The starting design was a 70-residue minibinder directed at arsenate reductase from a Poribacteria bacterium. All structures and binding effects described here were computed, not measured, and may be mistaken.

Target sequence: MSSTVMKKPKILFMCVANSCRSQMAEVLGLHYLGHKFDVYSAGSKPTQPNPYALKTLENFGYNTSTLFSKSFDQIPDDIDYAVSLCQEQELTCPTFSTTVTRLAWPMSDPASSSGSENEIQNVFAETLRSIEQRIVQFQQEQSEN

Starting binder sequence: SSERERKIRKLIQWLKEIIKAAGQFAKEVREAIRKAGARGLSEEQIHDFEQRLRQIITQIRLFLKRLAAL

This is the structural model for those sequences.
């Protein structure tokens, strides 16, 4: 019996295409936050998961087979945390209710990278690690409350 | 109208993505059971499958709400 049972808060990771940054964030979010949060991702102009993003996640040991890109119409409308991974110059997110906690973790789009296969893979891995670092920090902050 | 046609195309594409994800998930569950043999799935594997299945179920529920509103 619990008199203080709370529903799991919902966290949304977003970028423009929902192909790289927010897909990686969803997978990492499920890993680190999934016990306490319902985790989603979406984009303002969704495309499809980027093959380098999928490969990078798989190289880090994550399953990617069920991922697909989503628009904001394809996620719950009662989001508690909205995290933008967009850089300032990118098209921005939909308007959220004032009760939504908004976070900005701006990161460059790894899909813009060029060079050898290894150079591109390194950019995607660096992006994944940056997202992971932010998620772990968020997790710790939520534990302190 | 072209707006209605666009909405219908988006719904059909969304349904196709849900079906594809569910099919891939079923294949992974079958393979995991096969590899685990008599030992069975670990608690961590089961938790991962539960989270991913929950996401697919959420997509189905949201799709049905959008379909009903059409």
């Amino acid at each position: 019996m619990s008199s203080t049972v709370m529903k799991k808060p919902k966290i949304l990771f977003m970028c423009v295409a929902n192909s790289c940054r927010s897909q990686m964030a969803e997978v990492l979010g499920l890993h680190y936050l999934g016990h306490k949060f319902d985790v989603y991702s979406a984009g303002s102009k969704p495309t499809q998961p980027n093959p380098y993003a999928l490969k990078t996640l798989e190289n880090f040991g994550y399953n990617t087979s069920t991922l697909f890109s989503k628009s904001f119409d394809q996620i719950p409308d009662d989001i508690d945390y909205a995290v933008s991974l967009c850089q300032e110059q990118e098209l921005t997110c939909p308007t959220f209710s004032t009760t939504v906690t908004r976070l900005a973790w701006p990161m460059s789009d790894p899909a813009s990278s060029s060079g050898s296969e290894n150079e591109i893979q390194n950019v995607f891995a660096e992006t994944l690690r940056s997202i992971e670092q932010r998620i772990v920090q968020f997790q710790q902050e939520q534990s302190e409350n | 109208s072209s707006e209605r046609e666009r909405k219908i195309r988006k719904l059909i594409q969304w349904l196709k993505e849900i079906i594809k994800a569910a099919g891939q998930f079923a294949k992974e569950v079958r393979e995991a059971i096969r590899k685990a043999g008599a030992r069975g799935l670990s608690e961590e594997q089961i938790h991962d499958f539960e989270q991913r299945l929950r996401q697919i179920i959420t997509q189905i529920r949201l799709f049905l709400k959008r379909l009903a509103a059409l």

The binder presented two helices to a site made largely of loops. On its first helix, W14, E17 and A21 lay against target F68, while Q24 and E28 reached target S65. Its second helix ran from H47, beside target H35, through R52, Q55 and Q59 to L62, which rested on target I75 and P76, and R66, which formed a salt bridge with target D73. Each variant was compared with the parent sequence, meaning the best design at that point. All changes were made in the binder.

## Variant 1

The changes were W to P at position 14 and R to Q at position 52. W14 had lain against target F68 and Q74, and R52 had hydrogen-bonded to target N63 and S65. The pair was predicted to be highly detrimental, and no reliable bound arrangement emerged. Proline lacks the backbone NH that a helix needs and offers little of tryptophan's surface, so it was a plausible cause, although the shorter side chain at 52 may also have mattered.

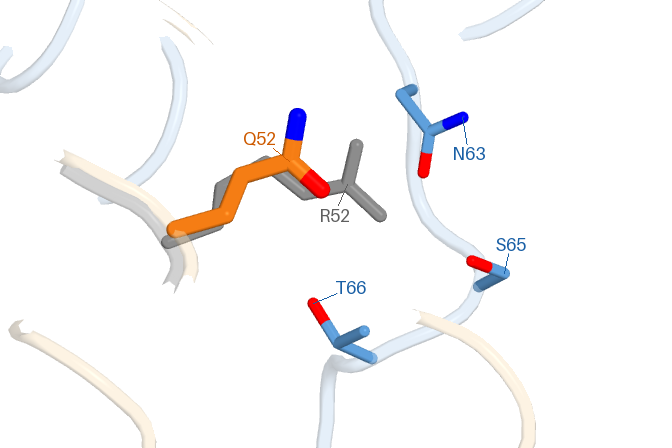
R to Q at position 52, overlaid on the parent's pose near target N63, S65 and T66, with the old side chain gray, the new one orange and target residues blue. These views use one predicted model apiece and draw its polar contacts as dashes; the discussion ignores those that don't recur across predictions.

## Variant 2

This variant combined Q to K at position 51 with L to P at position 62. Q51 had bonded to the backbone of target G34, and L62 had covered target I75 and P76. Predicted affinity was far lower than that of the parent sequence. The binder could not be placed with confidence, perhaps because proline both distorted the second helix and removed a hydrophobic contact. The lysine's share was unknown.

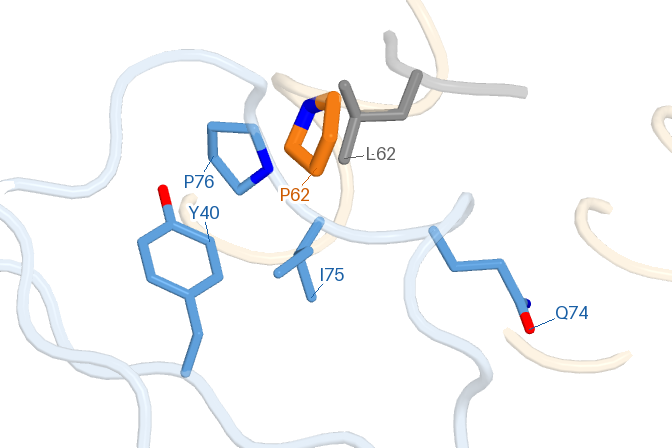
L to P at position 62, with target Y40, Q74, I75 and P76.

## Variant 3

The changes were W to Q at position 14, A to N at position 21 and Q to E at position 59. All three original residues had touched target F68, and Q59 had also bonded to the backbone of target Q74. A large decrease in binding was computed, with no dependable model of the complex. More polar surroundings probably suited the F68 ring poorly, and a charged glutamate cannot donate a hydrogen bond as glutamine can.

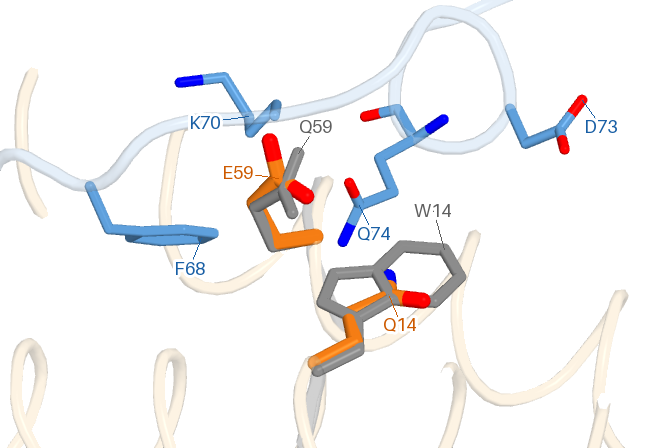
Q to E at position 59 and W to Q at position 14, overlaid on the parent's pose near target F68, K70, D73 and Q74.

## Variant 4

Here R to N at position 52 accompanied Q to T at position 59. R52 had reached target N63 and S65, and Q59 target F68 and Q74. The modelled grip on the target loosened sharply, leaving the binder's position uncertain. Both replacements were polar but shorter, and may have failed to span the gap to the target loops.

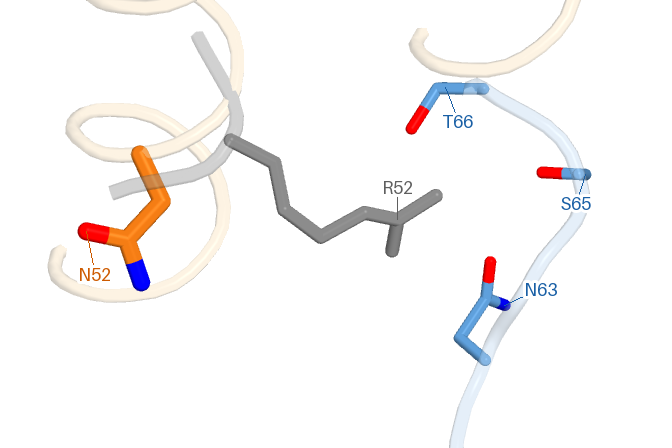
R to N at position 52, overlaid on the parent's pose beside target N63, S65 and T66.

## Variant 5

This variant carried A to S at position 21, Q to E at position 24 and R to A at position 52. A21 had sat against target T66 and F68, Q24 against target S65, and R52 against target N63 and S65. Introducing them brought a steep decline in predicted binding, and no convincing complex. Alanine could make none of the arginine's side-chain hydrogen bonds, but the added hydroxyl and negative charge facing the same loop could also have contributed.

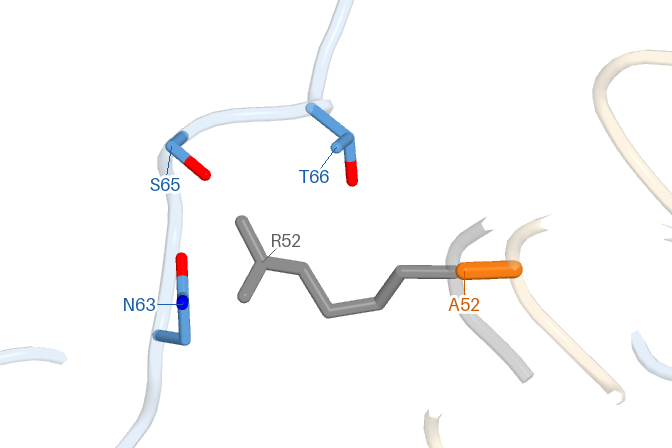
R to A at position 52, with target N63, S65 and T66.

## Variant 6

The changes were W to Y at position 14, which contacted target F68 and Q74, and I to M at position 18, which only grazed F68. The computed verdict was strongly unfavorable, and the binding mode was unresolved. Tyrosine's smaller ring may have covered the site less well, or methionine may have disturbed the binder's own packing.

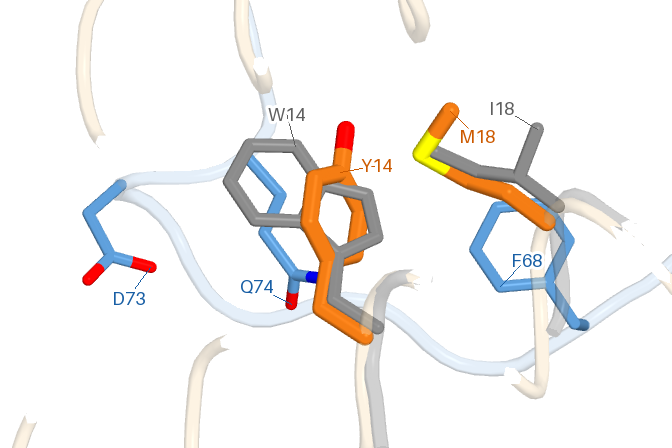
W to Y at position 14 and I to M at position 18, near target F68, D73 and Q74.

## Variant 7

This variant paired H to K at position 47 with L to K at position 62. H47 had touched and hydrogen-bonded to target H35, while L62 had lain on target I75 and P76. Expected affinity fell far below the parent's, with no trustworthy placement. A charge against the nonpolar I75 and P76 was probably costly, as may have been the loss of the ring beside H35.

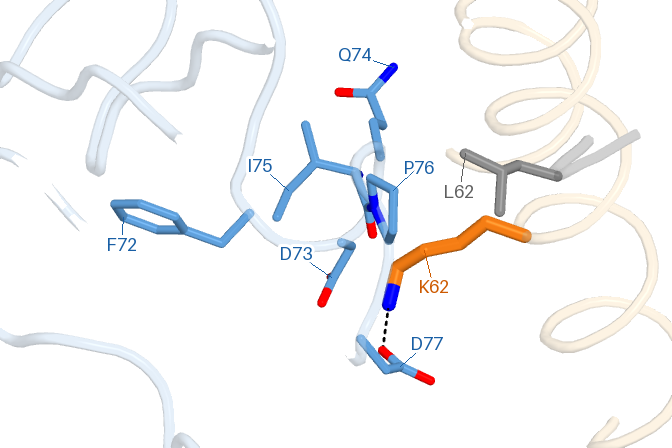
L to K at position 62, beside the target segment from F72 to D77.

## Variant 8

The changes were Q to Y at position 51, which had bonded to the backbone of target G34, and L to M at position 62, over target I75 and P76. The predicted change in binding was a large decrease. Y51 lay against target L30 and V39 and bonded to the V39 backbone, M62 shifted to target Q74 and I75, and binder T58 picked up target P76. These contacts did not readily explain the result, although leucine's branched shape may have fitted its patch better.

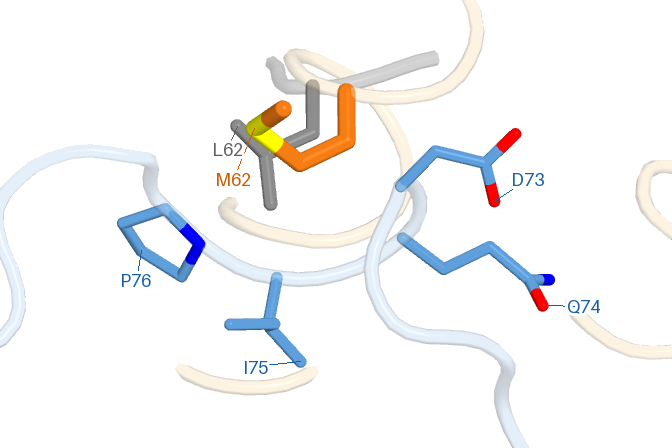
L to M at position 62, with target D73, Q74, I75 and P76.

## Variant 9

This variant combined E to D at position 17 with Q to N at position 55. E17 had rested on target F68, and Q55 had touched target L30 and bonded to target E26 and the V39 backbone. The modelled grip tightened, and the variant became the parent sequence. D17 still met F68, while N55 kept only the bond to V39. Since contacts were lost, they offered no clear explanation. Shorter side chains may have allowed a closer fit or given up less freedom on binding.

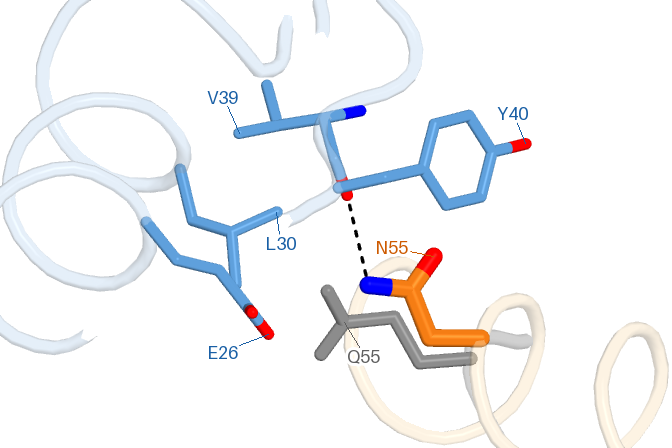
Q to N at position 55, with target E26, L30, V39 and Y40.

## Variant 10

The changes were H to F at position 47, beside target H35, and R to H at position 52, which in the new parent touched and bonded to target N63. Together they brought an improvement in predicted binding, and both were carried forward.

F47 lay across target G34 and H35. H52 fitted against target L30, N63 and T66, bonding to T66 and the N63 backbone. Elsewhere, binder Q24 bonded to the backbone of target S65, Q51 reached target L30 and N55 bonded to target E26, while binder E28 lost its bonds to N63 and S65. Histidine's combination of a flat ring and polar nitrogens probably suited this partly nonpolar site, and phenylalanine could cover the surface left open by glycine. Neither change was tested alone.

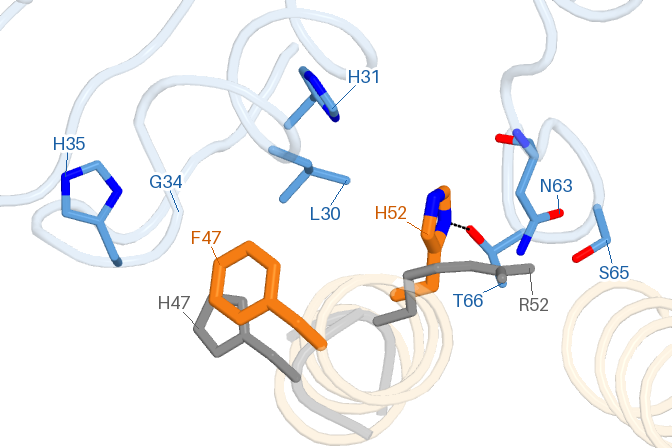
R to H at position 52 and H to F at position 47, with target L30, G34, H35, N63 and T66.

## Variant 11

This variant carried D to I at position 17, N to Y at position 55 and Q to Y at position 59. D17 and Q59 had flanked target F68, with Q59 also bonding to the backbone of target Q74, and N55 had bonded to target E26 and V39. The combination was predicted to be severely detrimental, and no credible complex was obtained. Bulky rings in place of the amides may have crowded the interface and broken its hydrogen bonds.

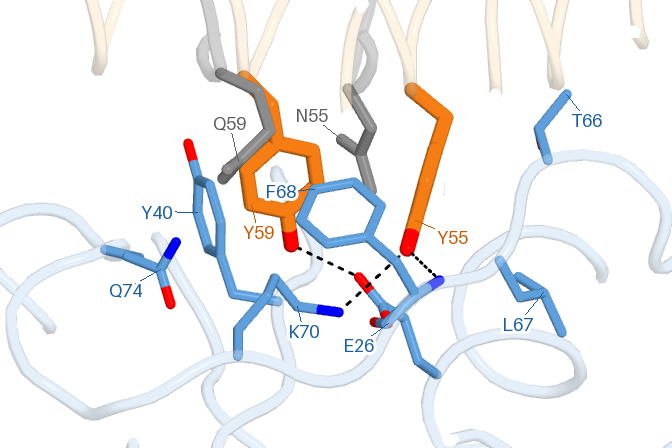
N to Y at position 55 and Q to Y at position 59, near target E26, Y40, F68 and Q74.

## Variant 12

The changes were F to T at position 47, which covered target G34 and H35, and H to N at position 52, which sat among target L30, N63 and T66. Computed affinity was much lower than the parent's. T47 made no lasting contact, and N52 still bonded to N63 and T66 but no longer reached L30. Binder Q51 also lost target L30 and G34, and N55 lost its bond to target E26. The result suggested that hydrogen bonds at 52 were not enough without the packing supplied by one or both rings.

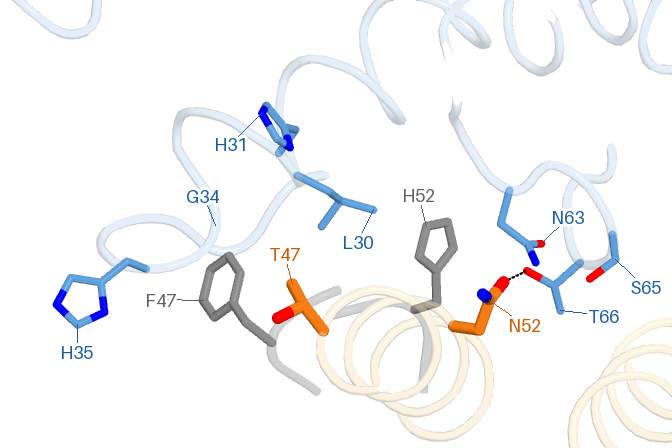
H to N at position 52 and F to T at position 47, with target L30, G34, H35, N63 and T66.

## Variant 13

Here D to I at position 17 accompanied Q to F at position 59. Both original residues had touched target F68, and Q59 had bonded to the backbone of target Q74. Binding was predicted to decrease greatly. I17 stayed on F68, and F59 lay against target Y40, F68 and K70 without the Q74 bond. Binder E44 and D48 gained bonds to target H31, while Q24 lost its bond to target S65. The added hydrophobic surface apparently did not compensate for the lost backbone bonds, though isoleucine may have carried a cost of its own.

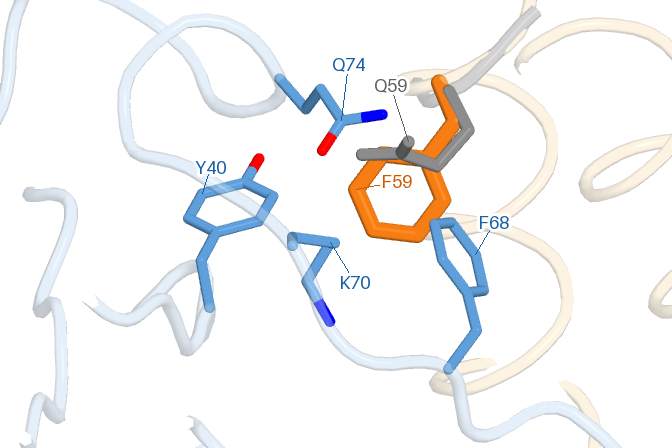
Q to F at position 59, with target Y40, F68, K70 and Q74.

## Variant 14

The changes were D to G at position 17, next to target F68, and L to F at position 62, over target I75 and P76. The computed grip loosened drastically, and the binder had no well-defined placement. Glycine tends to destabilize helices and left no side chain to meet F68, while phenylalanine may have been too large for the leucine's place.

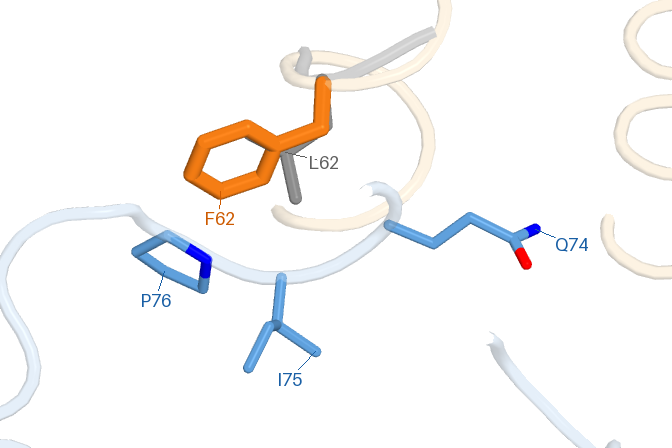
L to F at position 62, with target Q74, I75 and P76.

## Variant 15

This variant paired A to T at position 21 with H to S at position 52. A21 had lain against target T66 and F68, and H52 against target L30, N63 and T66. Introducing them produced a marked decline in expected binding, with no reliable docked structure. Serine was probably too small to fill the histidine's site, and branched threonine may have crowded a close contact.

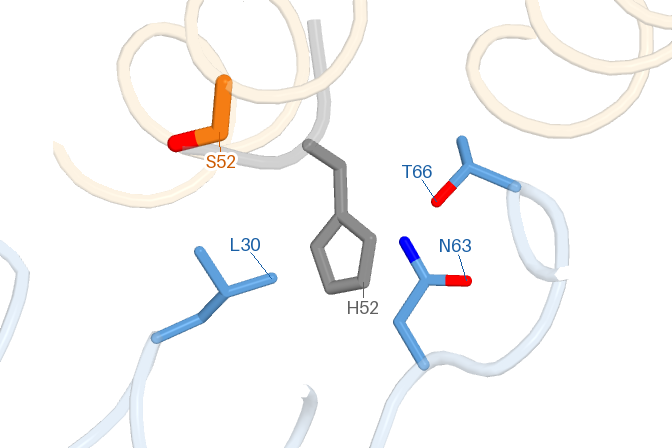
H to S at position 52, overlaid on the parent's pose near target L30, N63 and T66.

## Variant 16

The changes were W to Y at position 14, E to L at position 44 and Q to M at position 59. W14 and Q59 had both engaged target F68 and Q74, whereas E44 had only brushed target H31. The predicted effect was heavily detrimental. Y14 kept both neighbors and bonded to the Q74 backbone, and L44 settled against H31. M59 retained F68 but lost the Q74 bond, and binder Q24 lost its bond to target S65. Glutamine's amide may therefore have mattered more than its length, although tyrosine at 14 had also featured in an earlier loss.

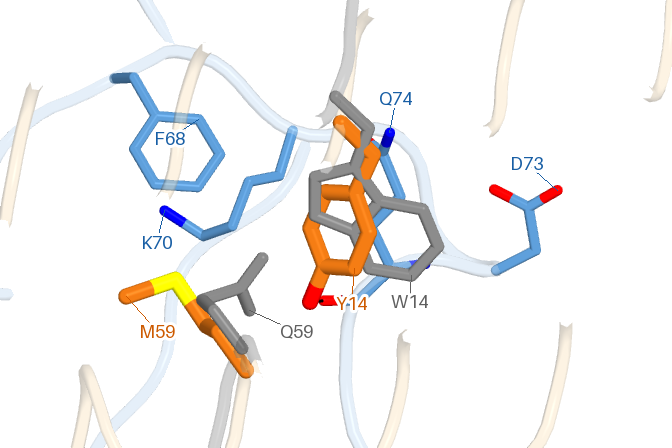
W to Y at position 14 and Q to M at position 59, with target F68, K70, D73 and Q74.

## Variant 17

This variant carried Q to R at position 24, F to Y at position 49 and I to L at position 56. Q24 had touched target S65 and bonded to its backbone, F49 had skimmed target N63, and I56 had rested on target T66. Predicted affinity was higher than the parent's, and all three changes were kept.

R24 bonded to the backbone of both S65 and L67 in the target, Y49 lay against N63, and L56 had no persistent target contact. Binder E44 and D48 also engaged target H31. Arginine's long reach and multiple donors probably suited the loop's exposed carbonyls, but its contribution was not isolated.

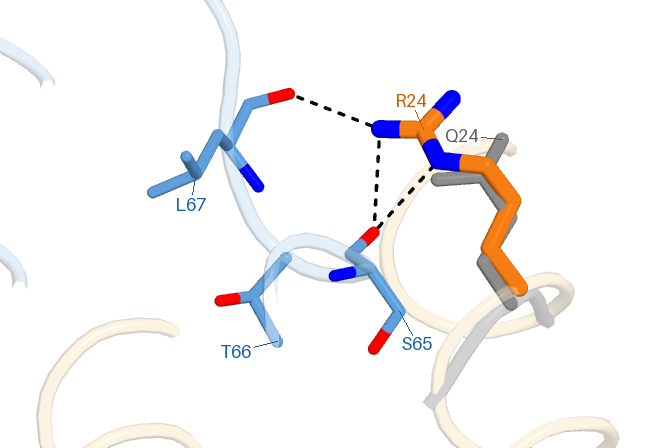
Q to R at position 24, with target S65, T66 and L67.

## The final design

Variant 17 was the best design overall, with a confidently modelled interface and far better predicted binding than the start. It retained D17 and N55 from variant 9 and F47 and H52 from variant 10, and added R24, Y49 and L56.

Final binder sequence: SSERERKIRKLIQWLKDIIKAAGRFAKEVREAIRKAGARGLSEEQIFDYEQHLRNLITQIRLFLKRLAAL

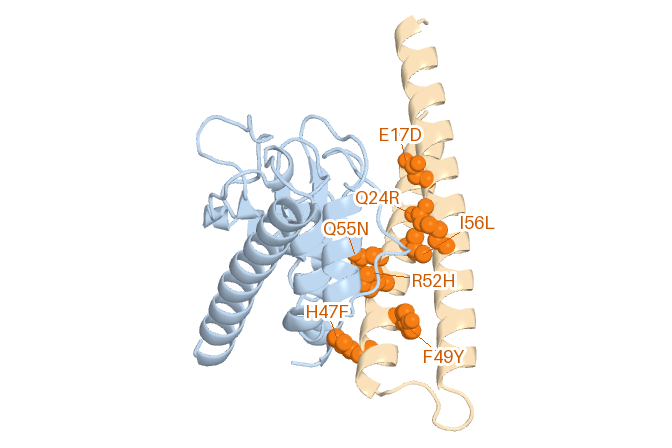
The whole final complex, with the target pale blue, the binder pale orange and side chains differing from the start as orange spheres.

Because changes always came in groups, the preferences at single positions remained inferences. Around target F68, the predictions favored a large aromatic at binder position 14, a small alanine at 21, a short aspartate at 17, and a glutamine at 59 able to bond to the Q74 backbone. Along the target loop from N63 to L67, they favored a long hydrogen-bond donor at 24, a polar ring at 52 that also reached target L30, and tyrosine at 49. They further favored phenylalanine at 47 over target G34 and H35, a short amide at 55 between target E26 and V39, and leucine at 62 on target I75 and P76. The salt bridge from binder R66 to target D73 was present in the first and final designs but was never tested.

The predictions disfavored variants with proline or glycine in the helices, small or ringless replacements at 52, larger residues at 21, or any of the substitutes tried at 14, 59 and 62. Added hydrophobic bulk was no dependable gain, particularly where it displaced a hydrogen bond to the target's backbone.